Side-chain requirements of a nanobody interface with a tail fiber assembly protein

The target is a tail fiber assembly protein from Enterobacterales, possibly a single domain of it: MKMYKNFNKTDIEALSEKQRELKYNINASYLQDENGDDWYDLQKTFQPDTFKVMFDEKNTVVSIARDASTLFPLNCNIVELDSLPEGAENNGEWIFDGHQVVRGT

The starting nanobody, numbered sequentially along the chain, is: QVQLVESGGGLVQAGGSLRLSCAASGNISKNHLMGWYRQTPGSQRELVATIAISDSIFAGNTNYVDSVKGRFTISGDNAKNTVYLQMSSLKPEDTAVYYCNLIFPPSPADFALEYWGQGTQVTVSS

The two are predicted to dock like this:
């Protein structure tokens, strides 16, 4: 199970020279998780048919996609899952319990 | 280029309501994130609320900072490329400049493009 936590905007000091050039020239923005992993590098490591589940600091599911490029996980966490329970969606009623998406209370 | 135009700020008494609008124009991808941030002098901008705009089955996802949950509602009108922040039960600590934000990954790219509005002042008097 691939899980990446606490994405934030990448500080200018942590940007590569190429990333910094793009930030200033075309307003590019980047995210890193708590370990400094770049979101756009991480996207390339996911399987195409899995679910990428975005959840907040309270473990509430806030977005789900098969295409990670549609996600921008600022102030959130990402987990890659092979399956979801039937009816799972981002309506605030679902949580990630550390292993799977479940209906919250 | 993309432009964001905010409106709806002003002075209001504690307990009152305001509705902020942000209209986006320009070449924006179908999948994008819009949101509201706020800032007081001497502090960094802080997230208030976001809404994901997408043509996927999970469109319309919203997120809020805890201090505004139950009081603020973000919504979107995709036909007008406009998002709204309905603010209710306003408190003096909600006083700030409110900024509209737009982020989208130009596909295919290894980054997102980020745009900010000019800001609109919200002042809540006690």
């Amino acid at each position: 199970m691939k899980m990446y936590k606490n994405f934030n905007k990448t500080d200018i000091e942590a940007l590569s020279e190429k990333q910094r050039e793009l930030k200033y020239n075309i307003n590019a923005s980047y995210l890193q998780d708590e370990n400094g992993d770049d979101w756009y590098d991480l996207q390339k490591t996911f399987q195409p048919d899995t679910f990428k589940v975005m959840f907040d600091e309270k473990n509430t599911v806030v977005s789900i996609a098969r295409d990670a490029s549609t996600l921008f996980p600022l102030n959130c966490n990402i987990v890659e899952l092979d399956s979801l329970p039937e009816g799972a969606e981002n309506n605030g009623e679902w949580i990630f319990d550390g292993h799977q998406v479940v209906r919250g209370t | 280029q993309v432009q964001l135009v905010e409106s709806g700020g002003g002075l209001v008494q504690a307990g009152g309501s305001l509705r902020l609008s942000c209209a986006a124009s320009g070449n924006i991808s179908k999948n994008h994130l819009m949101g509201w941030y706020r800032q007081t002098p001497g502090s960094q901008r802080e997230l208030v609320a976001t809404i994901a705009i997408s043509d996927s089955i999970f469109a319309g996802n919203t997120n809020y900072v805890d201090s505004v949950k139950g009081r603020f509602t973000i919504s979107g009108d995709n036909a007008k490329n406009t998002v709204y922040l309905q603010m209710s039960s306003l408190k003096p600590e909600d006083t700030a400049v409110y900024y509209c934000n737009l982020i989208f990954p130009p596909s295919p790219a290894d980054f997102a493009l980020e745009y900010w509005g000019q800001g609109t002042q919200v002042t809540v008097s006690s």

All structures and statements about binding here come from computation, not experiment.

The first candidate carries Y115Q in CDR3, and predicted binding is essentially unchanged. The starting design has no reliably modelled binding mode, and the binder's new Gln115 finds no lasting partner on the target. The starting design remains the reference against which candidates are judged.

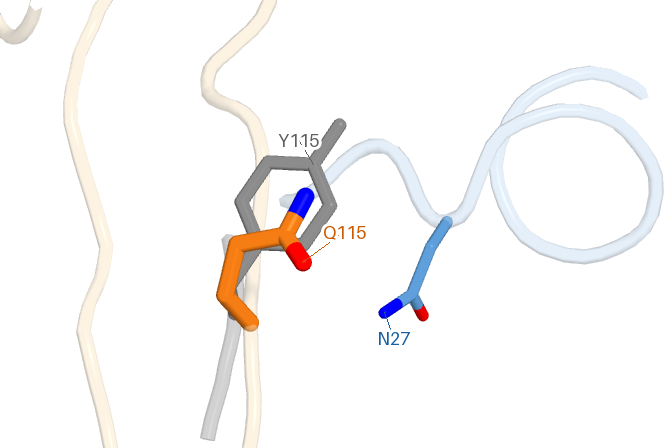
Y115Q beside target Asn27, with the old side chain in gray, the new one in orange and the target in blue. Only one of the repeated predictions is pictured each time, with dashes for its possible hydrogen bonds; a bond that most other predictions lack is treated as absent in the text.

Combining F58Q in CDR2 with P108G and F111Y in CDR3 is predicted to stabilize the complex greatly. A defined binding mode appears, in which the binder's Tyr111 lies against target Ile26, Ala28 and Tyr30 and hydrogen-bonds through its backbone to target Tyr40. Neither Gln58 nor Gly108 holds a steady contact, although glycine may let the loop adopt a shape that proline forbids. The credit cannot be divided, and all three mutations pass into the new reference.

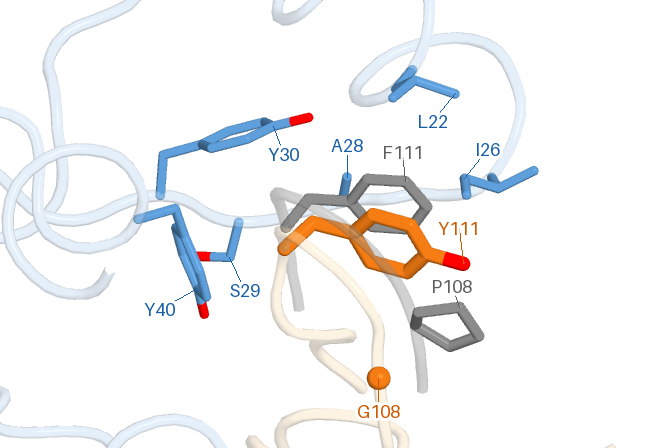
F111Y and P108G with target Leu22, Ile26, Ala28, Ser29, Tyr30 and Tyr40.

With N31F in CDR1, the modelled interaction gets much stronger. The binder's Asn31 rests only on target Thr70, whereas the phenylalanine reaches Met54, Ser63, Leu71 and Phe72, a largely nonpolar patch that plausibly suits an aromatic ring better than a small amide. Binder Leu33 also gains target Phe72, and binder Ser54 forms a hydrogen bond to target Asn90 as binder Ile57 leaves it. This candidate becomes the reference.

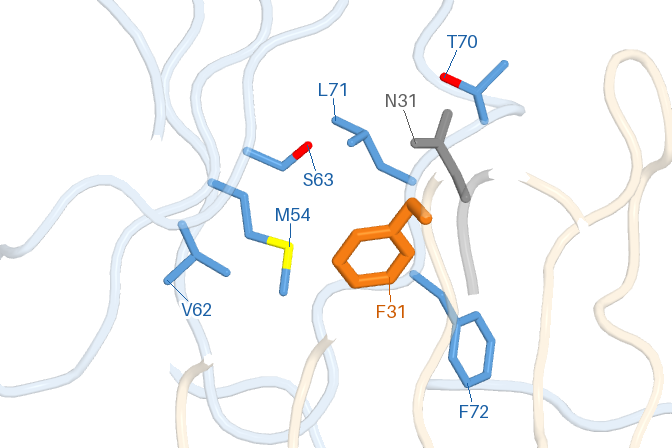
N31F among target Met54, Val62, Ser63, Thr70, Leu71 and Phe72.

D110P in CDR3 leaves predicted binding about where it was. The binder's aspartate leans on target Tyr40, while the proline only grazes Tyr30 and Tyr40, and binder Tyr111 picks up target Leu22. The negative charge thus seems dispensable, but the mutation is not adopted.

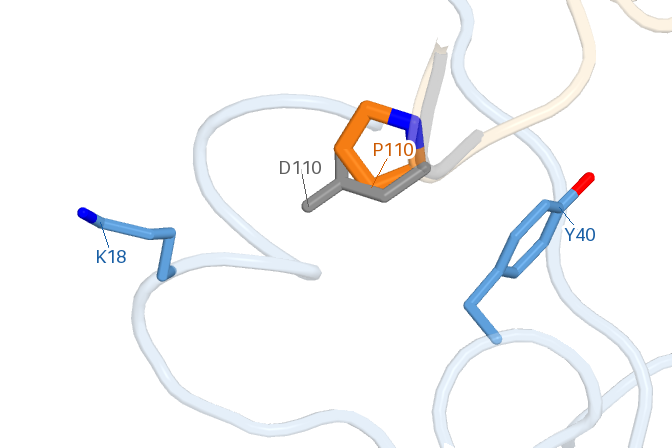
D110P near target Lys18 and Tyr40.

A52I in CDR2, together with G108S and Y111G, is expected to hurt severely. No dependable binding mode survives. In the reference, binder Ala52 brushes target Val62, the Gly108 backbone bonds to target Ser69, and Tyr111 covers target Ile26, Ala28 and Tyr30. Stripping away that ring is a likely cause, though the bulkier isoleucine could also interfere.

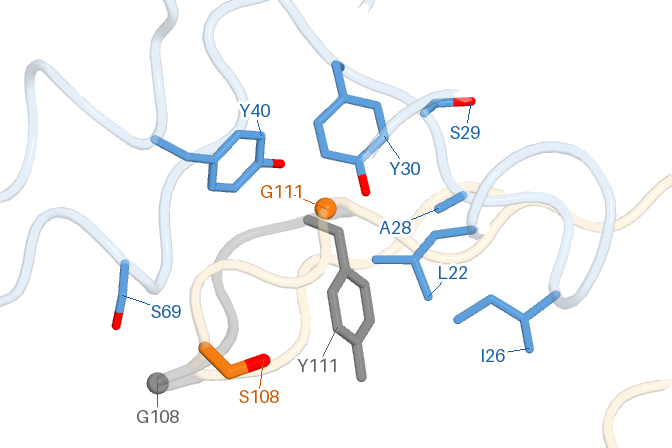
Y111G and G108S with target Leu22, Ile26, Ala28, Ser29, Tyr30, Tyr40 and Ser69.

For the CDR3 combination S107E, Y111L and A112D, predicted binding is reduced. The binder docks differently, and its residue 107 trades a hydrogen bond to target Asp67 for a salt bridge to Lys44. Leu111 reaches target Leu22 and Ile26 but not Ala28 or Tyr30. Asp112 retains neither the alanine's backbone bonds to target Ser29 and Tyr40 nor its contact with Phe72, suggesting that a charge fits poorly in this close-packed spot.

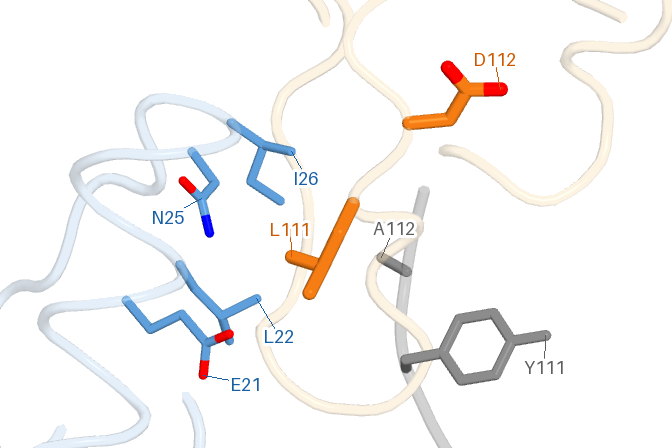
Y111L and A112D near target Glu21, Leu22, Asn25 and Ile26, with the old binder superimposed on the new pose.

The next candidate, with P105E, G108L and L113D in CDR3, is predicted to destabilize the complex. The binding mode again changes. Binder Pro105 sits on target Thr70, Leu71 and Phe72, but the glutamate lies against Tyr40 instead. Leu108 loses the backbone bond to target Ser69, and Asp113 gives up the leucine's contact with target Ile26. Placing carboxylates where nonpolar groups were packed probably contributes.

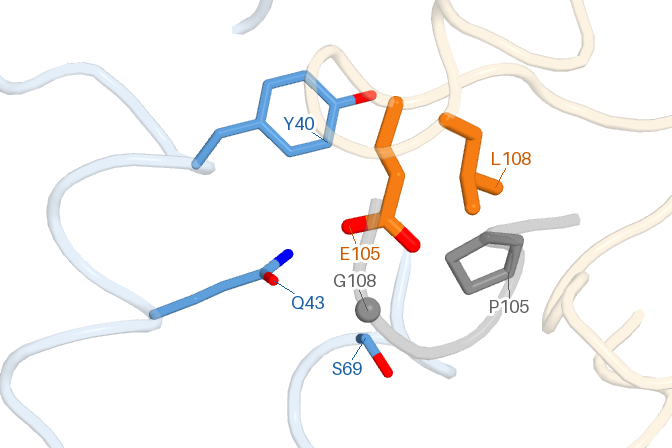
P105E and G108L near target Tyr40, Gln43 and Ser69, with the old binder superimposed on the new pose.

When L33P in CDR1 joins S56T in CDR2 and G108S, the modelled interaction gets weaker. The binder's Leu33 spans target Phe72 and Leu74, whereas the shorter proline keeps only Phe72, which binder Phe31 now loses. Thr56 skims target Asn90 as the serine did, and Ser108 preserves the backbone bond to target Ser69. The visible damage therefore points to CDR1, though the proline is not tested alone.

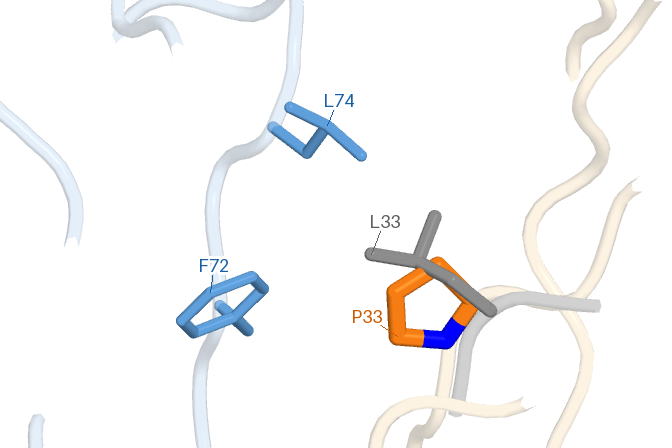
L33P with target Phe72 and Leu74.

Introducing F31I and P105I along with E114D in CDR3 is expected to hurt. Binder Ile31 touches only target Thr70, leaving the phenylalanine's patch, and Ile105 keeps only target Phe72. Asp114 preserves the glutamate's salt bridge to target Lys9, backbone pairing with Asn27 and contact with Ser29. The binder shifts, its Leu33 leaving target Phe72 and Leu74 and its framework Tyr37 losing a hydrogen bond to Lys9. Branched chains appear to be poor substitutes for the rings.

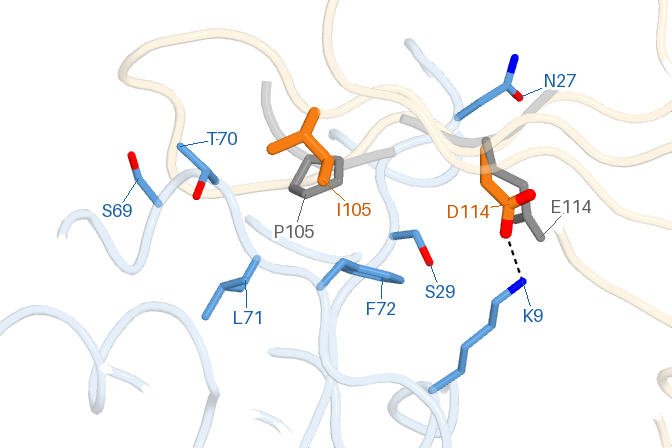
P105I and E114D with target Lys9, Asn27, Ser29, Ser69, Thr70, Leu71 and Phe72.

Predicted binding is also reduced by F31I with D110E and Y111W. Here binder Ile31 has no stable contact, and Glu110 only brushes target Tyr30, Tyr40 and Lys44. Trp111 covers the tyrosine's partners plus target Leu22, but lacks the backbone bond to Tyr40. Binder Leu33 and Ser54 also release target Phe72 and Asn90, respectively. The larger ring at 111 does not appear to offset these losses.

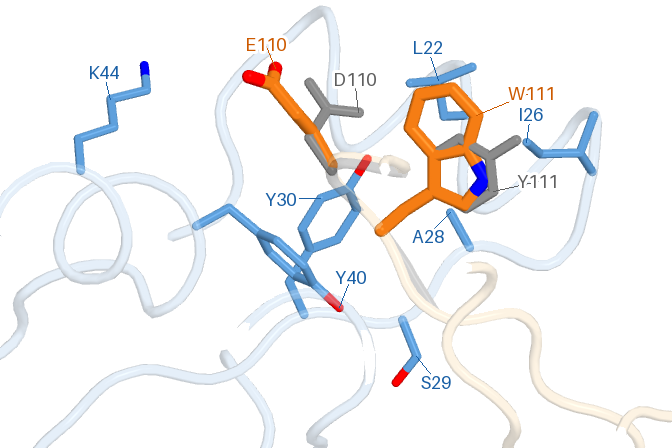
Y111W and D110E with target Leu22, Ile26, Ala28, Ser29, Tyr30, Tyr40 and Lys44.

A candidate bearing F31S, Y111M and A112L is predicted to destabilize the complex severely. The model no longer places the binder with any certainty. Its rings at 31 and 111 are both gone, and leucine adds bulk where Ala112 brings the backbone close to target Ser29 and Tyr40. Any of these changes could be responsible.

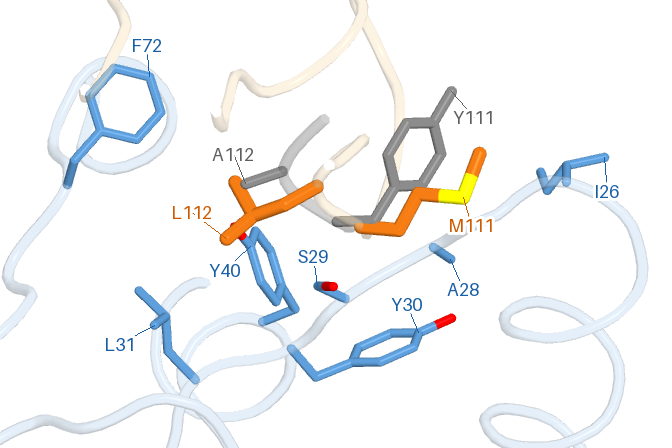
Y111M and A112L with target Ile26, Ala28, Ser29, Tyr30, Leu31, Tyr40 and Phe72.

Under F31L, G108A and A109K, the modelled interaction gets much weaker. Binder Leu31 holds none of the phenylalanine's contacts, Ala108 merely skims target Asp67, Ser69 and Thr70, and the backbone bond to Ser69 passes to Lys109. Binder Pro106 gains target Thr70 and Leu71, and Asn101 bonds to target Lys9, but binder Leu33 and Ser54 lose their partners. Nonpolar character alone seems insufficient at position 31.

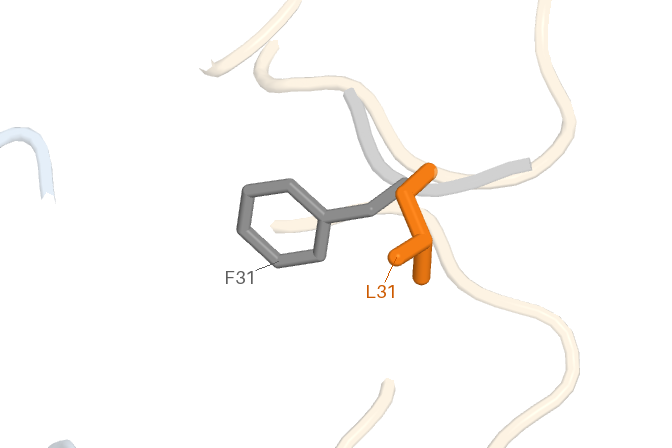
F31L, with the old binder superimposed on the new pose and no target residue near enough to draw.

With L33I, I57P in CDR2 and S107P, predicted binding is improved. Binder Ile33 keeps target Leu74 but not Phe72, and residue 57 has no persistent contact before or after. Pro107 exchanges the serine's hydrogen bond to target Asp67 for packing against Thr70. The contacts do not readily explain the gain, though the prolines may stiffen their loops in useful conformations. All three mutations are carried forward as the new reference.

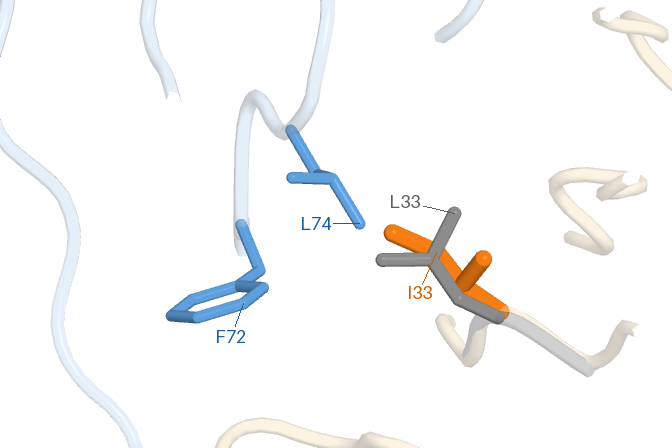
L33I with target Phe72 and Leu74.

Adding P105I, D110P and E114D to this reference is expected to hurt. Binder Ile105 retains target Thr70 and Phe72 but not Leu71, and Pro110 makes only glancing contact with target Tyr30 and Tyr40. Asp114 keeps the glutamate's bonds and adds one to target Ser29. Binder Lys69 gains a salt bridge to target Glu57, and binder Tyr111 reaches target Leu22. However, binder Phe31 comes away from target Met54, Ser63 and Leu71, which probably outweighs these gains.

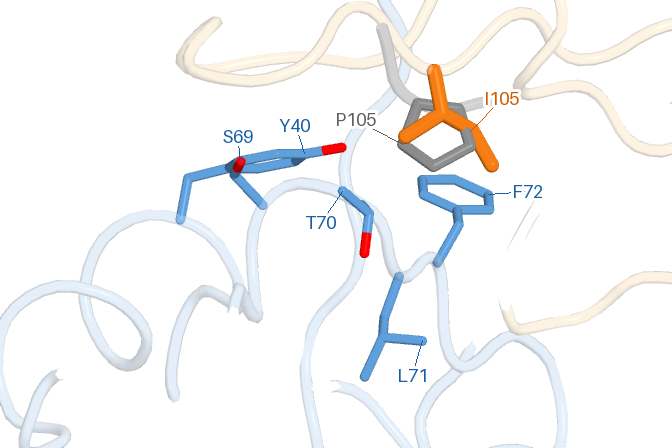
P105I with target Tyr40, Ser69, Thr70, Leu71 and Phe72.

P106L in CDR3, again with D110P and E114D, is predicted to destabilize the complex. Binder residue 106 only grazes target Ser69 in either form, and Pro110 and Asp114 behave as before. Although binder Asn101 and Tyr111 gain target Lys9 and Leu22, binder Phe31 suffers the same losses, this time with Pro105 intact. Changes in CDR3 apparently affect how CDR1 is seated.

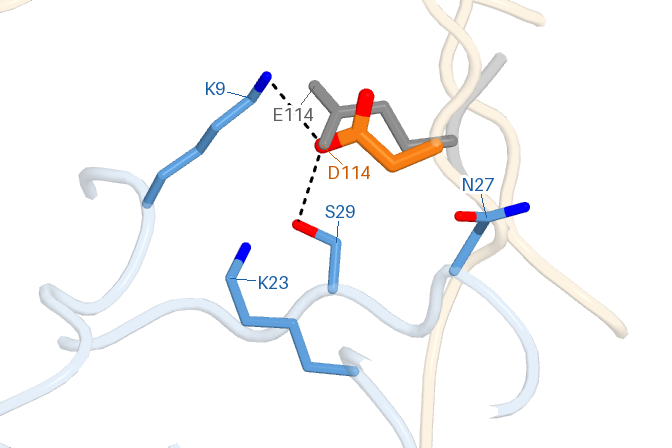
E114D with target Lys9, Lys23, Asn27 and Ser29.

For I33V, P105R and Y111G together, predicted binding is sharply reduced. No credible docked arrangement remains. The mutations shorten the binder side chain that meets target Leu74, put a long cation where proline meets target Thr70, Leu71 and Phe72, and remove the ring at 111. Their separate costs are unknown.

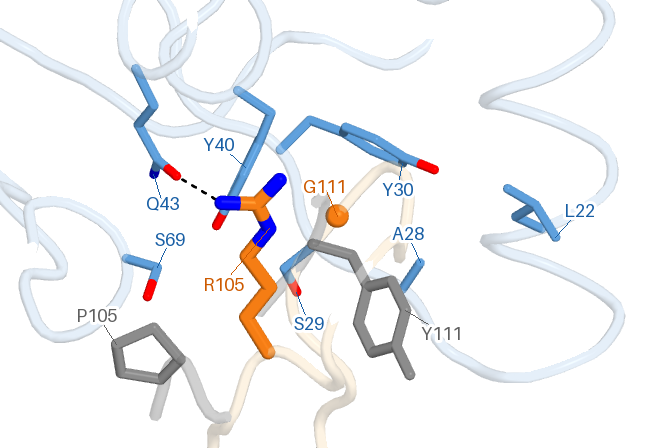
P105R and Y111G with target Leu22, Ala28, Ser29, Tyr30, Tyr40, Gln43 and Ser69.

With P105N alone, the modelled interaction gets weaker. The binder's asparagine abandons target Thr70, Leu71 and Phe72 to lie against Tyr40 and hydrogen-bond with it. Binder Asn101 and Glu114 add contacts with target Lys9, and Ala112 with target Ser29, but binder Phe31 loses target Met54, Ser63 and Leu71. This single mutation suggests that Pro105 both supplies nonpolar packing and helps keep Phe31 in place.

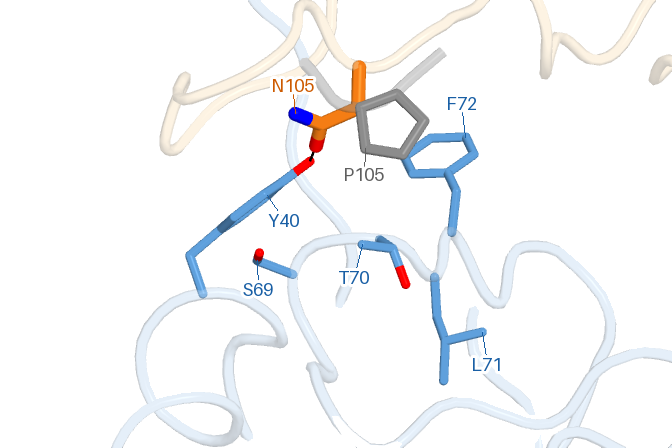
P105N with target Tyr40, Ser69, Thr70, Leu71 and Phe72.

P105H by itself is expected to hurt considerably. The binder's histidine also turns to target Tyr40, packing and hydrogen-bonding there, and bonds to the backbone of target Ser69. The binder shifts, and while its Tyr111 gains target Leu22, its Phe31 again leaves target Met54, Ser63 and Leu71. New hydrogen bonds seem a poor exchange for the proline's compact fit.

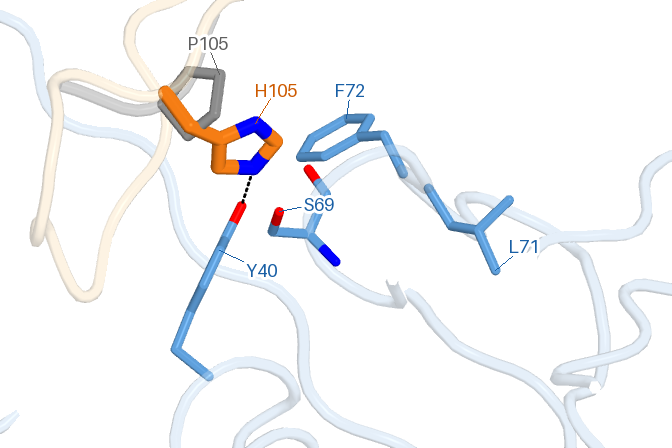
P105H near target Tyr40, Ser69, Leu71 and Phe72, with the old binder superimposed on the new pose.

Tested alone on the current reference, D110P leaves predicted binding essentially unchanged. The binder's contact with target Tyr40 again gives way to a light touch on Tyr30 and Tyr40, and the reference stands. This neutrality suggests that the earlier combinations containing D110P suffer mainly from their other mutations.

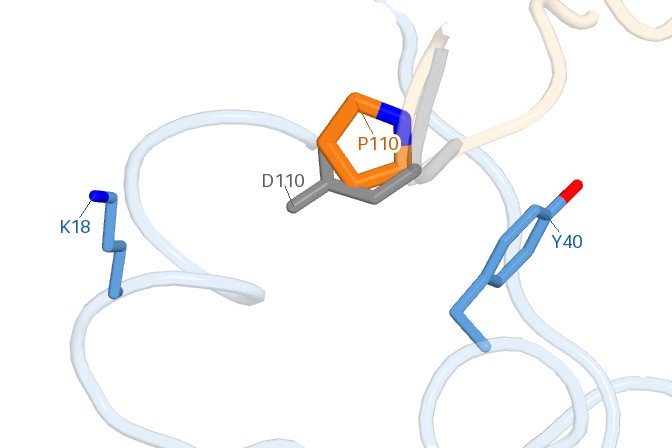
D110P near target Lys18 and Tyr40.

The best design overall carries N31F, L33I, I57P, F58Q, S107P, P108G and F111Y. It has a confidently modelled interface and is predicted to bind far better than the starting nanobody.

Its sequence is: QVQLVESGGGLVQAGGSLRLSCAASGNISKFHIMGWYRQTPGSQRELVATIAISDSPQAGNTNYVDSVKGRFTISGDNAKNTVYLQMSSLKPEDTAVYYCNLIFPPPGADYALEYWGQGTQVTVSS

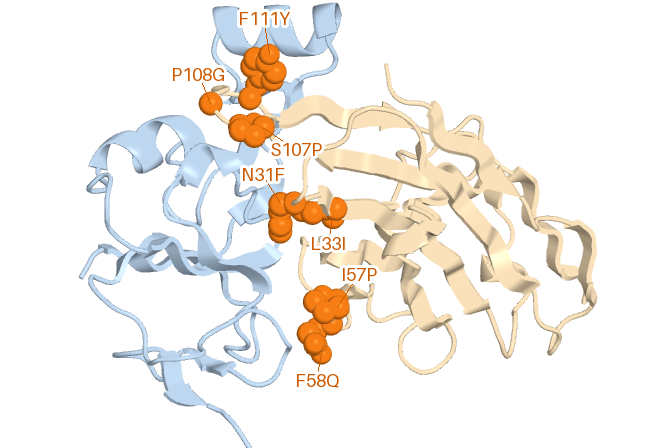
The final complex, with the target in pale blue, the binder in pale orange and side chains that differ from the start as orange spheres.

The predictions favor a binder that covers the nonpolar surface around target Leu71 and Phe72. Phenylalanine at binder position 31, which also reaches target Met54 and Ser63, and proline at 105 have the clearest support, since single mutations test both. Binder Ile103, Ile33 and Pro107 extend this packing over target Phe72, Leu74 and Thr70, respectively. On the patch formed by target Ile26, Ala28 and Tyr30, the models favor tyrosine at 111, with Leu113 also meeting Ile26, although that evidence comes only from combined mutations.

Polar contacts complete the modelled interface. A small residue at binder position 112 pairs its backbone with target Ser29, and the Gly108 backbone bonds to target Ser69. An acidic residue at 114 bridges to target Lys9, which also meets binder Tyr37, and pairs its backbone with target Asn27. Binder Ser54, Ser56 and Gln58 engage target Asn90 and Asn91, and framework Asn61 meets target Asp56 and Val62. Position 110 tolerates either aspartate or proline.

The predictions disfavor replacing Phe31 with smaller or aliphatic residues, substituting Pro105, removing the ring at 111, and adding bulk or charge at 112 or charge at 113. In these models, an extra hydrogen bond or salt bridge does not compensate for disturbing the nonpolar core.